Target, thioredoxin from Anaerolineae: MHNTLEFTSSNFQSQVLDSELPVLVDFGADWCPPCRMLEPIIEQIAGEYATQMRVGSFDVDTYPEIQERYGIMGLPTLILFQKGEPVRFMVGYQPRQRIESQIKPFLNPVPST
Starting binder, an antibody Fv with its heavy (H:) and light (L:) chains: VH: QVQLVQSGAEVKKPGSSVKVSCKASGGTPSGMIISWVRQAPGQGLEWMGWINLILGQTNYAQKFQGRVIITADESSNTAYMELNSLKSEDTAVYYCAKRLIILVKKKGKNVFEMKEIWGQGTMVTVSS VL: DIVLTQTPLSLPVSLGDQASISCRSSQSLVGSNGNTYLHWYLQKPGQSPKLLIYKASNRESGVPDRFSGSGSGTDFTLKISRVEAEDLGVYFCSQRLNFLTMTFGAGTKLELK

Structure prediction before any mutation:
């Protein structure tokens, strides 16, 4: 079972840019070994913060325009979006604790209803 | 809309440096790349390099490596291009440009469109 | 580096003529997604360059339909079906296959006979 969404050019506007929740996007490619190393970490984070944050992946090989849009030079790159704006860039493989420290300041409180 | 406004014309002596500014205003500056391109009088366009305004990462054309320094001030949405050890051959109009990759809905599909915004150009004259 | 060779360097025309400008790349400009990363610009006297055609054949918004781009791989053509006075200037092809670097052709001056 996957805790992450697949973001594409078709759903990026609605799922990332228009999201009420913060969105963590894992920009990567299948040929990228550090991207594969990061996947289980991103799945863990997605599961833990499911009510506070939307989490998914974006395949840059299929949609390379996204790299130009956000100036993504290296893979993997994590971008945290808030209200459609990138608020944090995390370039390269990073351990879970380091990723969490960067995203936590932007998380909304857990919804009361 | 996004606009790019550059600093004014400069006259420089050989061996000196010039620093041209490019301020982006209007719109949301997320994922912003600013490129620098120059054009000597009567000549074609030369790409010099680019900067990611948020990350500060740069990439320079080989011809300018070691002489060009591109920087950014995120708080003011301004990029700077500094060219050192000026020669008369560096007399040119210097442009900044931003490429916009826009998600739009066409015929019921979301597609990427491309637009570009160019600054007005900054004339730099290098003479003794 | 990818080298772009434009021909001709000067193209004298009469108003109403069809014009055709060629750009040849030293290597293929087709990305892994099948898109072609060749672009065309017009620079009118005293003005900044303006994008006309992106990804070989797509007109930027506001560009008249008398402009068309074609080609694939390494050989590209910009056509103007009926030249108007506002079309005079220098045309550049440009490539950005991997977004990290950018190159321009030498330019083709479209001028009255």
């Amino acid at each position: 079972m996957h805790n992450t969404l697949e973001f594409t050019s078709s759903n990026f506007q609605s799922q990332v840019l228009d999201s009420e929740l913060p969105v963590l996007v894992d920009f990567g490619a299948d040929w990228c070994p550090p991207c594969r190393m990061l996947e289980p970490i991103i799945e863990q984070i997605a599961g833990e913060y499911a009510t506070q944050m939307r989490v998914g992946s974006f395949d840059v090989d299929t949609y390379p325009e996204i790299q130009e849009r956000y100036g993504i030079m290296g893979l993997p790159t994590l971008i945290l979006f808030q209200k459609g704006e990138p608020v944090r860039f995390m370039v390269g493989y990073q351990p879970r604790q380091r990723i969490e420290s960067q995203i936590k300041p932007f998380l909304n409180p857990v919804p009361s209803t | 809309q996004v606009q790019l406004v550059q600093s004014g014309a400069e006259v420089k002596k050989p061996g000196s440096s010039v620093k041209v500014s490019c301020k982006a205003s209007g719109g949301t500056p997320s994922g912003m790349i600013i490129s620098w391109v120059r054009q000597a009088p009567g000549q074609g366009l030369e790409w010099m390099g680019w900067i990611n305004l948020i990350l500060g990462q740069t990439n320079y054309a080989q011809k300018f490596q070691g002489r060009v320094i591109i920087t950014a001030d995120e708080s003011s949405n301004t990029a700077y291009m500094e060219l050192n050890s000026l020669k008369s051959e560096d007399t040119a109009v210097y442009y900044c440009a931003k490429r916009l990759i826009i998600l739009v809905k066409k015929k019921g599909k979301n597609v990427f469109e491309m637009k570009e915004i160019w600054g007005q150009g900054t004339m730099v004259t290098v003479s003794s | 580096d990818i080298v772009l060779t434009q021909t001709p360097l000067s193209l004298p025309v009469s108003l109403g003529d069809q014009a055709s400008i060629s750009c040849r790349s030293s290597q293929s400009l087709v990305g892994s997604n099948g898109n072609t990363y060749l672009h065309w610009y017009l620079q009118k006297p005293g003005q900044s360059p303006k994008l006309l055609i992106y990804k070989a054949s797509n007109r930027e918004s506001g560009v008249p339909d008398r402009f068309s781009g074609s080609g694939s791989g390494t050989d590209f053509t910009l056509k103007i079906s009926r030249v108007e006075a506002e079309d005079l200037g220098v045309y550049f092809c440009s490539q950005r296959l991997n977004f990290l670097t950018m190159t321009f052709g030498a330019g083709t001056k479209l001028e009255l006979k």

Residues are numbered sequentially along each chain, not by an antibody scheme. The H: and L: prefixes mark binder residues; residues without a prefix belong to the target. The interfaces are computer models, and the effect of each swap on binding is predicted by scoring those models, not measured.

The site joins a helical stretch, Glu65 to Arg69, to the loop at Gly71 and Met73 and to Phe89 on a neighboring strand. It offers both charge and grease. In the starting model, H:Arg99 and L:Arg96 form salt bridges with Glu68, and L:Lys55 forms one with Glu65. H:Ile54 and H:Leu55 cover Phe89, while H:Trp50, H:Gln57 and L:Leu100 sit against Met73. H:Phe112 lies over Ser9, Glu65 and Ile66. The side chain of H:Asn52 hydrogen-bonds to the backbone of Gly71.

## Round 1: H:p.Ile101Leu and L:p.Leu100Val

H:Ile101, in CDR-H3, lies along Glu65, Glu68 and Arg69, and its backbone hydrogen-bonds to Arg69. L:Leu100, in CDR-L3, rests on Met73. Both swaps exchange one greasy side chain for another.

The pair is predicted to bind much more weakly, and the running best stays as it is. The model finds no reliable placement for the variant, so there are no new contacts to read. Such mild changes don't explain so large a drop, and the round can't say which swap matters more.

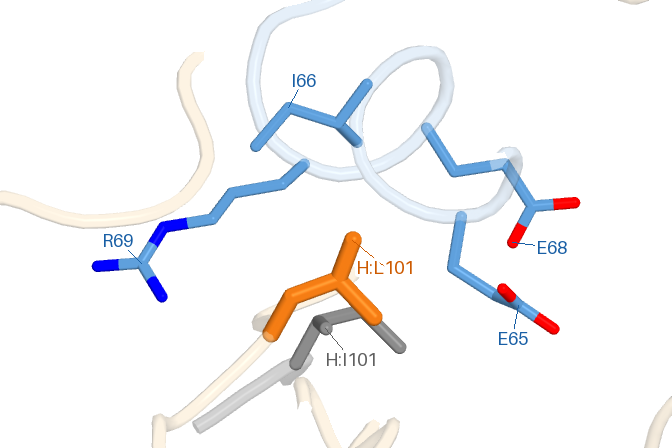
H:p.Ile101Leu near Glu65, Ile66, Glu68 and Arg69, with the old side chain in gray, the new one in orange and the target's residues in blue. The close-ups each come from a single predicted structure, whose polar contacts are dashed; the text follows the consensus of the predictions, so the two can differ.

## Round 2: L:p.Arg96Ser

L:Arg96, in CDR-L3, holds a salt bridge with Glu68. Serine is short and uncharged.

The calculation strongly disfavors this swap, and the running best is kept. No trustworthy pose emerges for the variant. The likely reason is charge: serine can't replace arginine's attraction to the acidic Glu68.

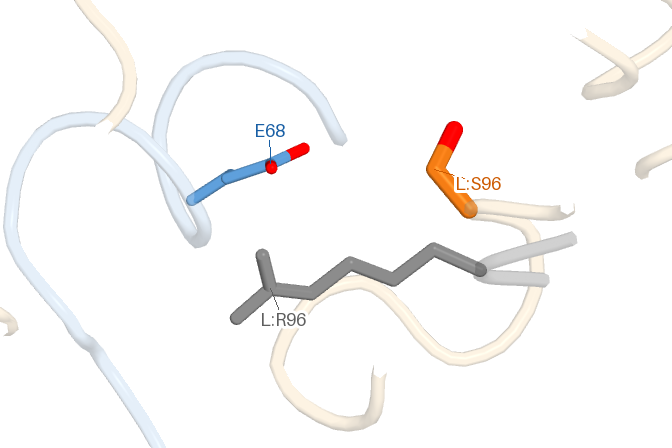
L:p.Arg96Ser beside Glu68, with the variant laid onto the earlier design's pose.

## Round 3: H:p.Phe112Trp

H:Phe112, in CDR-H3, sits against Ser9, Glu65 and Ile66. Tryptophan keeps the aromatic character but is larger.

By the score, the variant is neither superior nor inferior to any meaningful degree, so the running best doesn't change. H:Trp112 keeps all three contacts and adds Arg69. The surface here probably accepts either aromatic side chain, with no clear gain from the extra bulk.

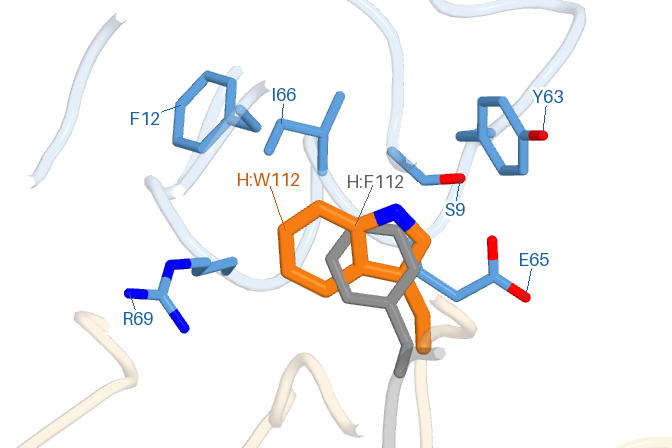
H:p.Phe112Trp among Ser9, Phe12, Tyr63, Glu65, Ile66 and Arg69.

## Round 4: H:p.Pro29Ser

H:Pro29, in CDR-H1, has no lasting contact with the target. The swap puts a small polar side chain in its place.

This variant is predicted to improve binding and becomes the running best. H:Ser29 now lies near Arg69, Tyr70, Gly84, Glu85 and Pro86, though only lightly. Elsewhere, H:Met32 gains a backbone-to-backbone hydrogen bond with Arg69, H:Asn110 meets Ser10, and H:Phe112 reaches Tyr63. Serine may suit this partly polar edge better than proline, but the shifts nearby could matter as much.

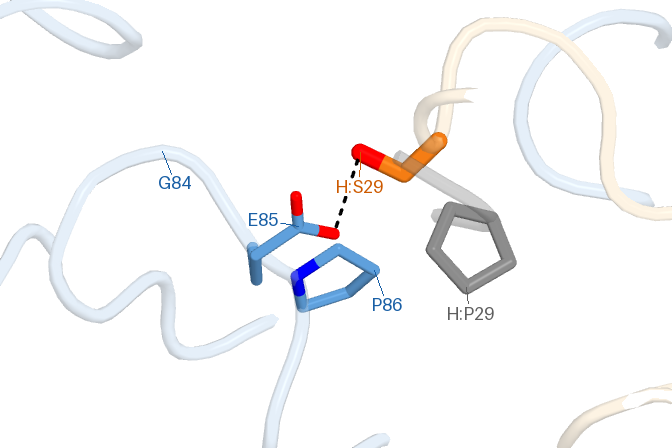
H:p.Pro29Ser near Gly84, Glu85 and Pro86, with the old binder laid onto the new pose.

## Round 5: H:p.Asn52Lys

H:Asn52, in CDR-H2, uses its side chain to hydrogen-bond to the backbone of Tyr70 and Gly71. Lysine is longer and positively charged.

The swap is predicted to impair binding severely, and the running best stands. The variant has no dependable pose. Lysine can also form hydrogen bonds, so the trouble may lie in its length or charge.

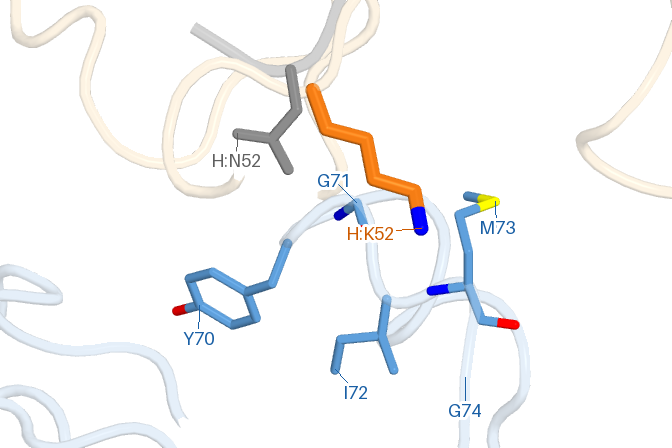
H:p.Asn52Lys around Tyr70, Gly71, Ile72, Met73 and Gly74, with the variant laid onto the earlier design's pose.

## Round 6: H:p.Asn52Leu

The same asparagine, with the same two backbone partners, is now exchanged for leucine, which is close to it in size but greasy.

The variant is far inferior by the score, and the running best carries on unchanged. Again the model settles on no credible pose. Leucine's side chain can't hydrogen-bond, which probably leaves the backbone of Tyr70 and Gly71 without its partner.

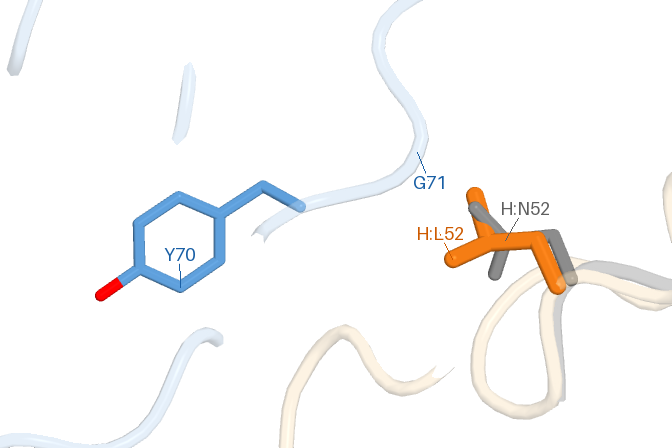
H:p.Asn52Leu facing Tyr70 and Gly71, with the variant laid onto the earlier design's pose.

## Round 7: H:p.Ile33Leu and L:p.Asn33Gly

H:Ile33, in CDR-H1, rests on Gly71. L:Asn33, in CDR-L1, sits against Pro64. The first swap keeps a greasy side chain, and the second removes the side chain altogether.

Together they are predicted to bind more tightly, and the pair joins the running best. H:Leu33 still covers Gly71, while L:Gly33 only grazes Asp61. Its neighbor L:Ser32 gains a hydrogen bond to Asp61. Removing the asparagine side chain may make room for that bond, but the two swaps aren't separated.

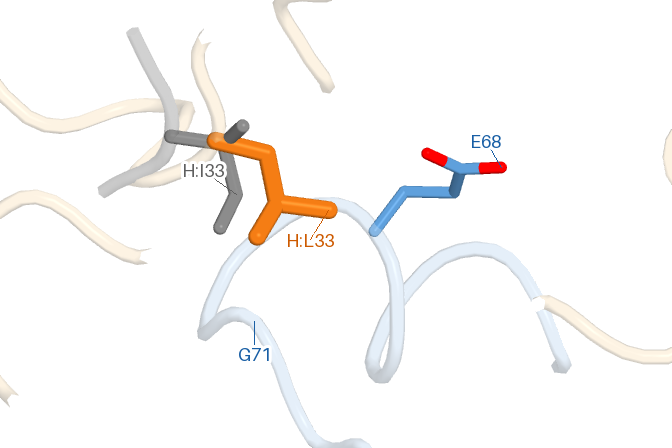
H:p.Ile33Leu near Glu68 and Gly71.

## Round 8: H:p.Met32Leu and H:p.Met114Tyr

H:Met32, in CDR-H1, pairs backbone to backbone with Arg69 and lies against Tyr70, Pro86 and Phe89. H:Met114, in CDR-H3, makes no steady contact.

The calculation favors the double swap, which becomes the running best. H:Leu32 keeps the Arg69 pairing along with Tyr70 and Phe89, but gives up Pro86. H:Tyr114 now rests on Glu65. On the light chain, L:Asn35 and L:Tyr37 gain hydrogen bonds to Glu65, and L:Ser32 shifts its bond to the backbone of Asp61. H:Phe112 loses Phe58, and L:Tyr37 loses Pro64. The fuller set of polar contacts around Glu65 may account for the gain, though credit can't be divided between the swaps.

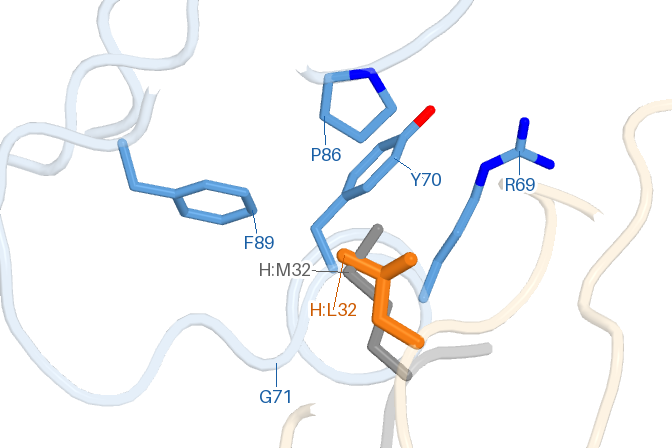
H:p.Met32Leu among Arg69, Tyr70, Gly71, Pro86 and Phe89.

## Round 9: H:p.Gly31Ala

H:Gly31, in CDR-H1, only brushes Arg69. Alanine adds a single methyl group.

The variant is inferior by the score, and the running best remains. H:Ala31 touches Arg69 just as lightly, but hydrogen bonds disappear around it: H:Leu32 with Arg69, H:Asn52 with the backbone of Tyr70, and L:Asn35 with Glu65. New contacts from H:Leu33 and H:Trp50 to Glu68, and from L:Tyr37 to Pro64, don't seem to make up for them. Even a methyl group may be too much beside H:Leu32.

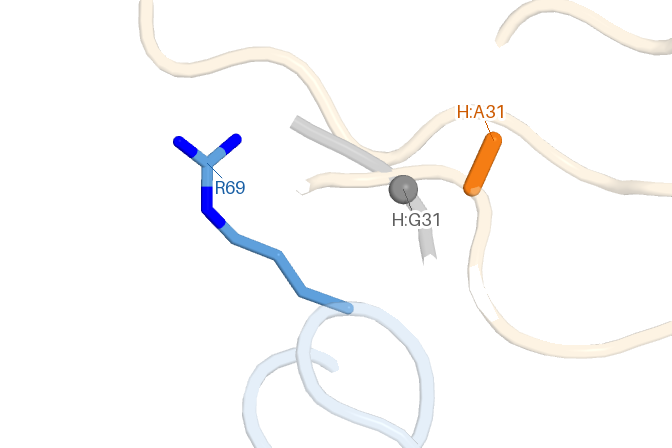
H:p.Gly31Ala beside Arg69.

## Round 10: H:p.Leu55Lys and H:p.Asn110Lys

H:Leu55, in CDR-H2, covers Phe89. H:Asn110, in CDR-H3, sits against Ser10, and its side chain hydrogen-bonds to that residue's backbone. Both positions receive a long, positively charged side chain.

This pair is predicted to bind far more weakly, so the running best holds. No reliable pose is available. Lysine is a poor match for the greasy ring of Phe89, which may be part of the cause, but the share due to position 110 is unknown.

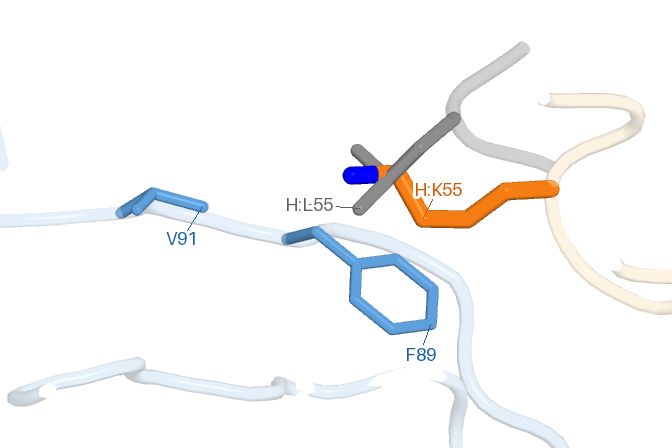
H:p.Leu55Lys near Phe89 and Val91.

## Round 11: H:p.Ser30Asn and L:p.Arg96Ser

H:Ser30, in CDR-H1, barely reaches Arg69. L:Arg96 again holds its salt bridge with Glu68, and the serine swap from round 2 returns, now in a changed background.

The calculation disfavors the combination by a wide margin, and the running best is retained. H:Asn30 lies against Arg69, and H:Gly31 gains a backbone pairing with the same residue. L:Ser96, however, has no steady contact. H:Trp50 and H:Gln57 also lose Met73, and H:Asn52 loses the backbone of Tyr70. The missing charge at L:96 is the likelier cause, since that swap also fares very badly alone; the effect of H:Asn30 stays unclear.

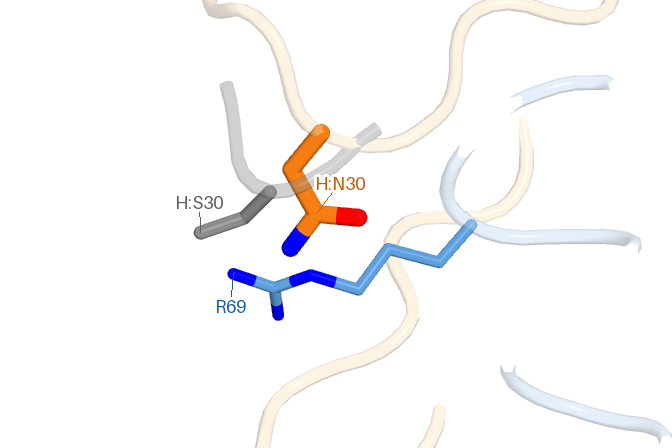
H:p.Ser30Asn next to Arg69.

## Round 12: H:p.Ile101Lys and L:p.Phe99Tyr

H:Ile101 still lies along Glu65, Glu68 and Arg69, with its backbone bonded to Arg69. L:Phe99, in CDR-L3, covers Gln67, Glu68, Gly71, Ile72 and Met73. One swap brings in a charge, the other a hydroxyl group on an aromatic ring.

Together they are predicted to impair binding greatly, and the running best is untouched. The model gives no pose worth reading. Lysine's charge may sit badly near Arg69, but tyrosine could contribute too.

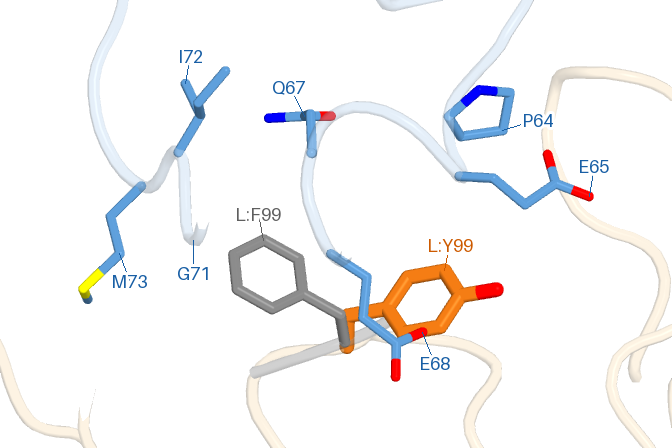
L:p.Phe99Tyr among Pro64, Glu65, Gln67, Glu68, Gly71, Ile72 and Met73, with the variant laid onto the earlier design's pose.

## Round 13: L:p.Gly33Ser and L:p.Phe99Val

L:Gly33 lightly touches Asp61, Thr62 and Pro64, and L:Phe99 has the same broad contacts as before. Valine is greasy but much smaller than phenylalanine.

The score barely separates this variant from the running best, which stays in place. L:Ser33 sits against Pro64. L:Val99 keeps Gln67 and Glu68 but loses Gly71, Ile72 and Met73. H:Leu55 reaches Val91, and L:Arg96 lies closer along Glu68. These gains may offset the smaller side chain's losses.

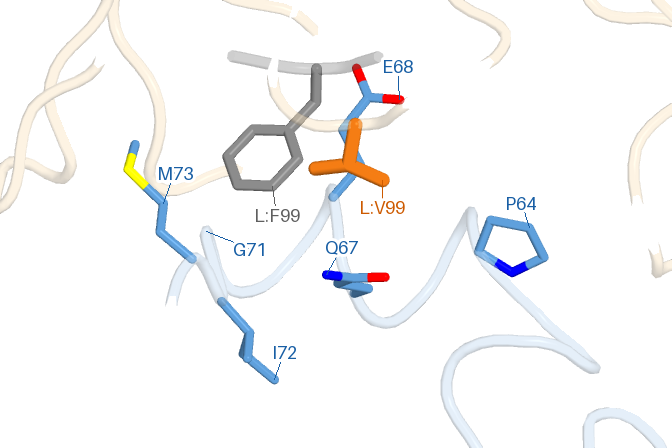
L:p.Phe99Val near Pro64, Gln67, Glu68, Gly71, Ile72 and Met73.

## Round 14: H:p.Ile102Gln

H:Ile102, in CDR-H3, only skims Arg69. Glutamine is polar where isoleucine is greasy.

Predicted binding is essentially level, and the running best isn't replaced. H:Gln102 skims Arg69 in the same way. The backbone of H:Asn110 gains a hydrogen bond to Ser9, and L:Gly33 pairs backbone to backbone with Asp61. A side chain with so little contact probably has little influence.

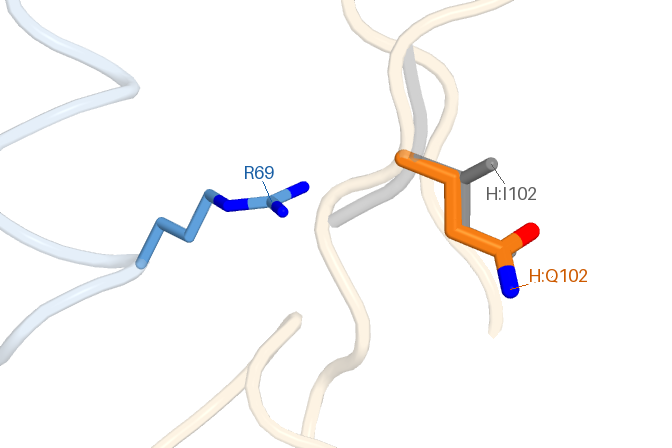
H:p.Ile102Gln beside Arg69.

## Round 15: H:p.Leu33Ser and L:p.Leu97Lys

H:Leu33 rests on Gly71, while L:Leu97, in CDR-L3, has no lasting contact. Both swaps replace grease with polarity.

The calculation favors neither version, so the running best stays. H:Ser33 loses Gly71 and only grazes Glu68, and L:Lys97 still meets nothing steadily. H:Trp50 moves onto Gly71, H:Arg99 lies along Glu68, and L:Tyr37 regains Pro64, while H:Gln57 loses Met73 and L:Phe99 loses Gly71. The new contacts may balance the lost ones.

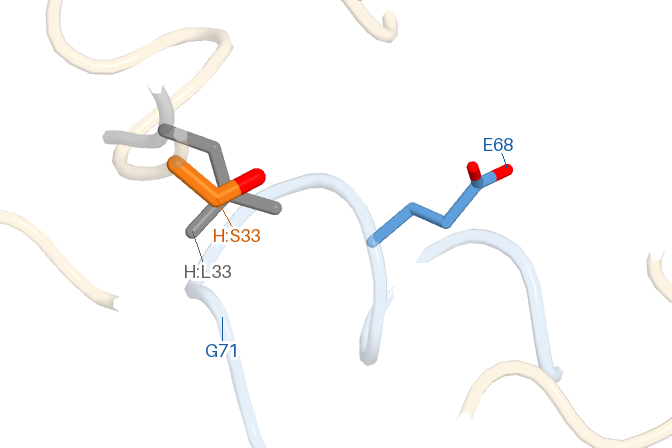
H:p.Leu33Ser near Glu68 and Gly71.

## The overall best

The overall best is the design from round 8, carrying H:p.Pro29Ser, H:p.Met32Leu, H:p.Ile33Leu, H:p.Met114Tyr and L:p.Asn33Gly. It is far superior to the start by the score. In its final model, the side chain of H:Ser29 hydrogen-bonds to the backbone of Gly84.

Overall best binder, heavy and light chains: VH: QVQLVQSGAEVKKPGSSVKVSCKASGGTSSGLLISWVRQAPGQGLEWMGWINLILGQTNYAQKFQGRVIITADESSNTAYMELNSLKSEDTAVYYCAKRLIILVKKKGKNVFEYKEIWGQGTMVTVSS VL: DIVLTQTPLSLPVSLGDQASISCRSSQSLVGSGGNTYLHWYLQKPGQSPKLLIYKASNRESGVPDRFSGSGSGTDFTLKISRVEAEDLGVYFCSQRLNFLTMTFGAGTKLELK

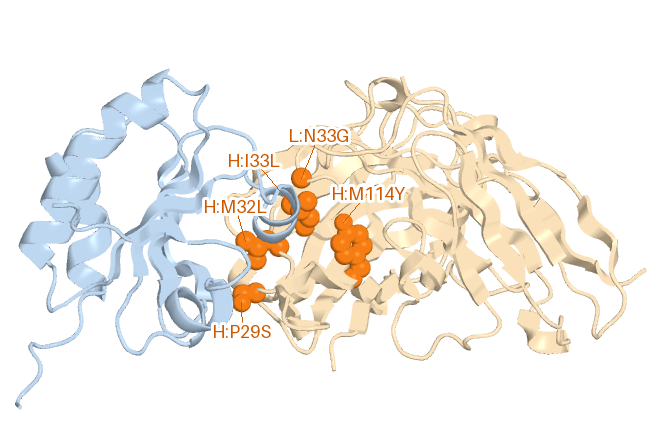
The whole final complex, with the target in pale blue, the binder in pale orange and the side chains that differ from the start as orange spheres.

## What this target wants from a binder

The predictions favor positive charge facing the acidic helix. L:Arg96 is the best supported case: serine there fares very badly both alone and in a pair. H:Arg99 on Glu68 and L:Lys55 on Glu65 look alike in the model, but neither was varied.

H:52 calls for a compact side chain that can hydrogen-bond to the backbone of Tyr70 and Gly71. Asparagine does this, while lysine and leucine each score far worse alone. Nearby, H:31 is best left as glycine, and serine is favored over proline at H:29.

Phe89 and Met73 call for greasy cover, from H:Leu32, H:Ile54 and H:Leu55 on the first, and from H:Trp50 and L:Leu100 on the second. Lysine at H:55 is best avoided, though it was tried only alongside another lysine. H:112 accepts phenylalanine or tryptophan. H:Ile101 is best kept, since leucine and lysine both appear in failing pairs, but neither was tested alone.

Other positions are more forgiving. H:102 takes isoleucine or glutamine. H:33 takes leucine or serine and L:99 phenylalanine or valine, with the caution that serine and valine were tried only in pairs. Tyrosine at H:114 and glycine at L:33 belong to favored pairs, so their own worth remains open.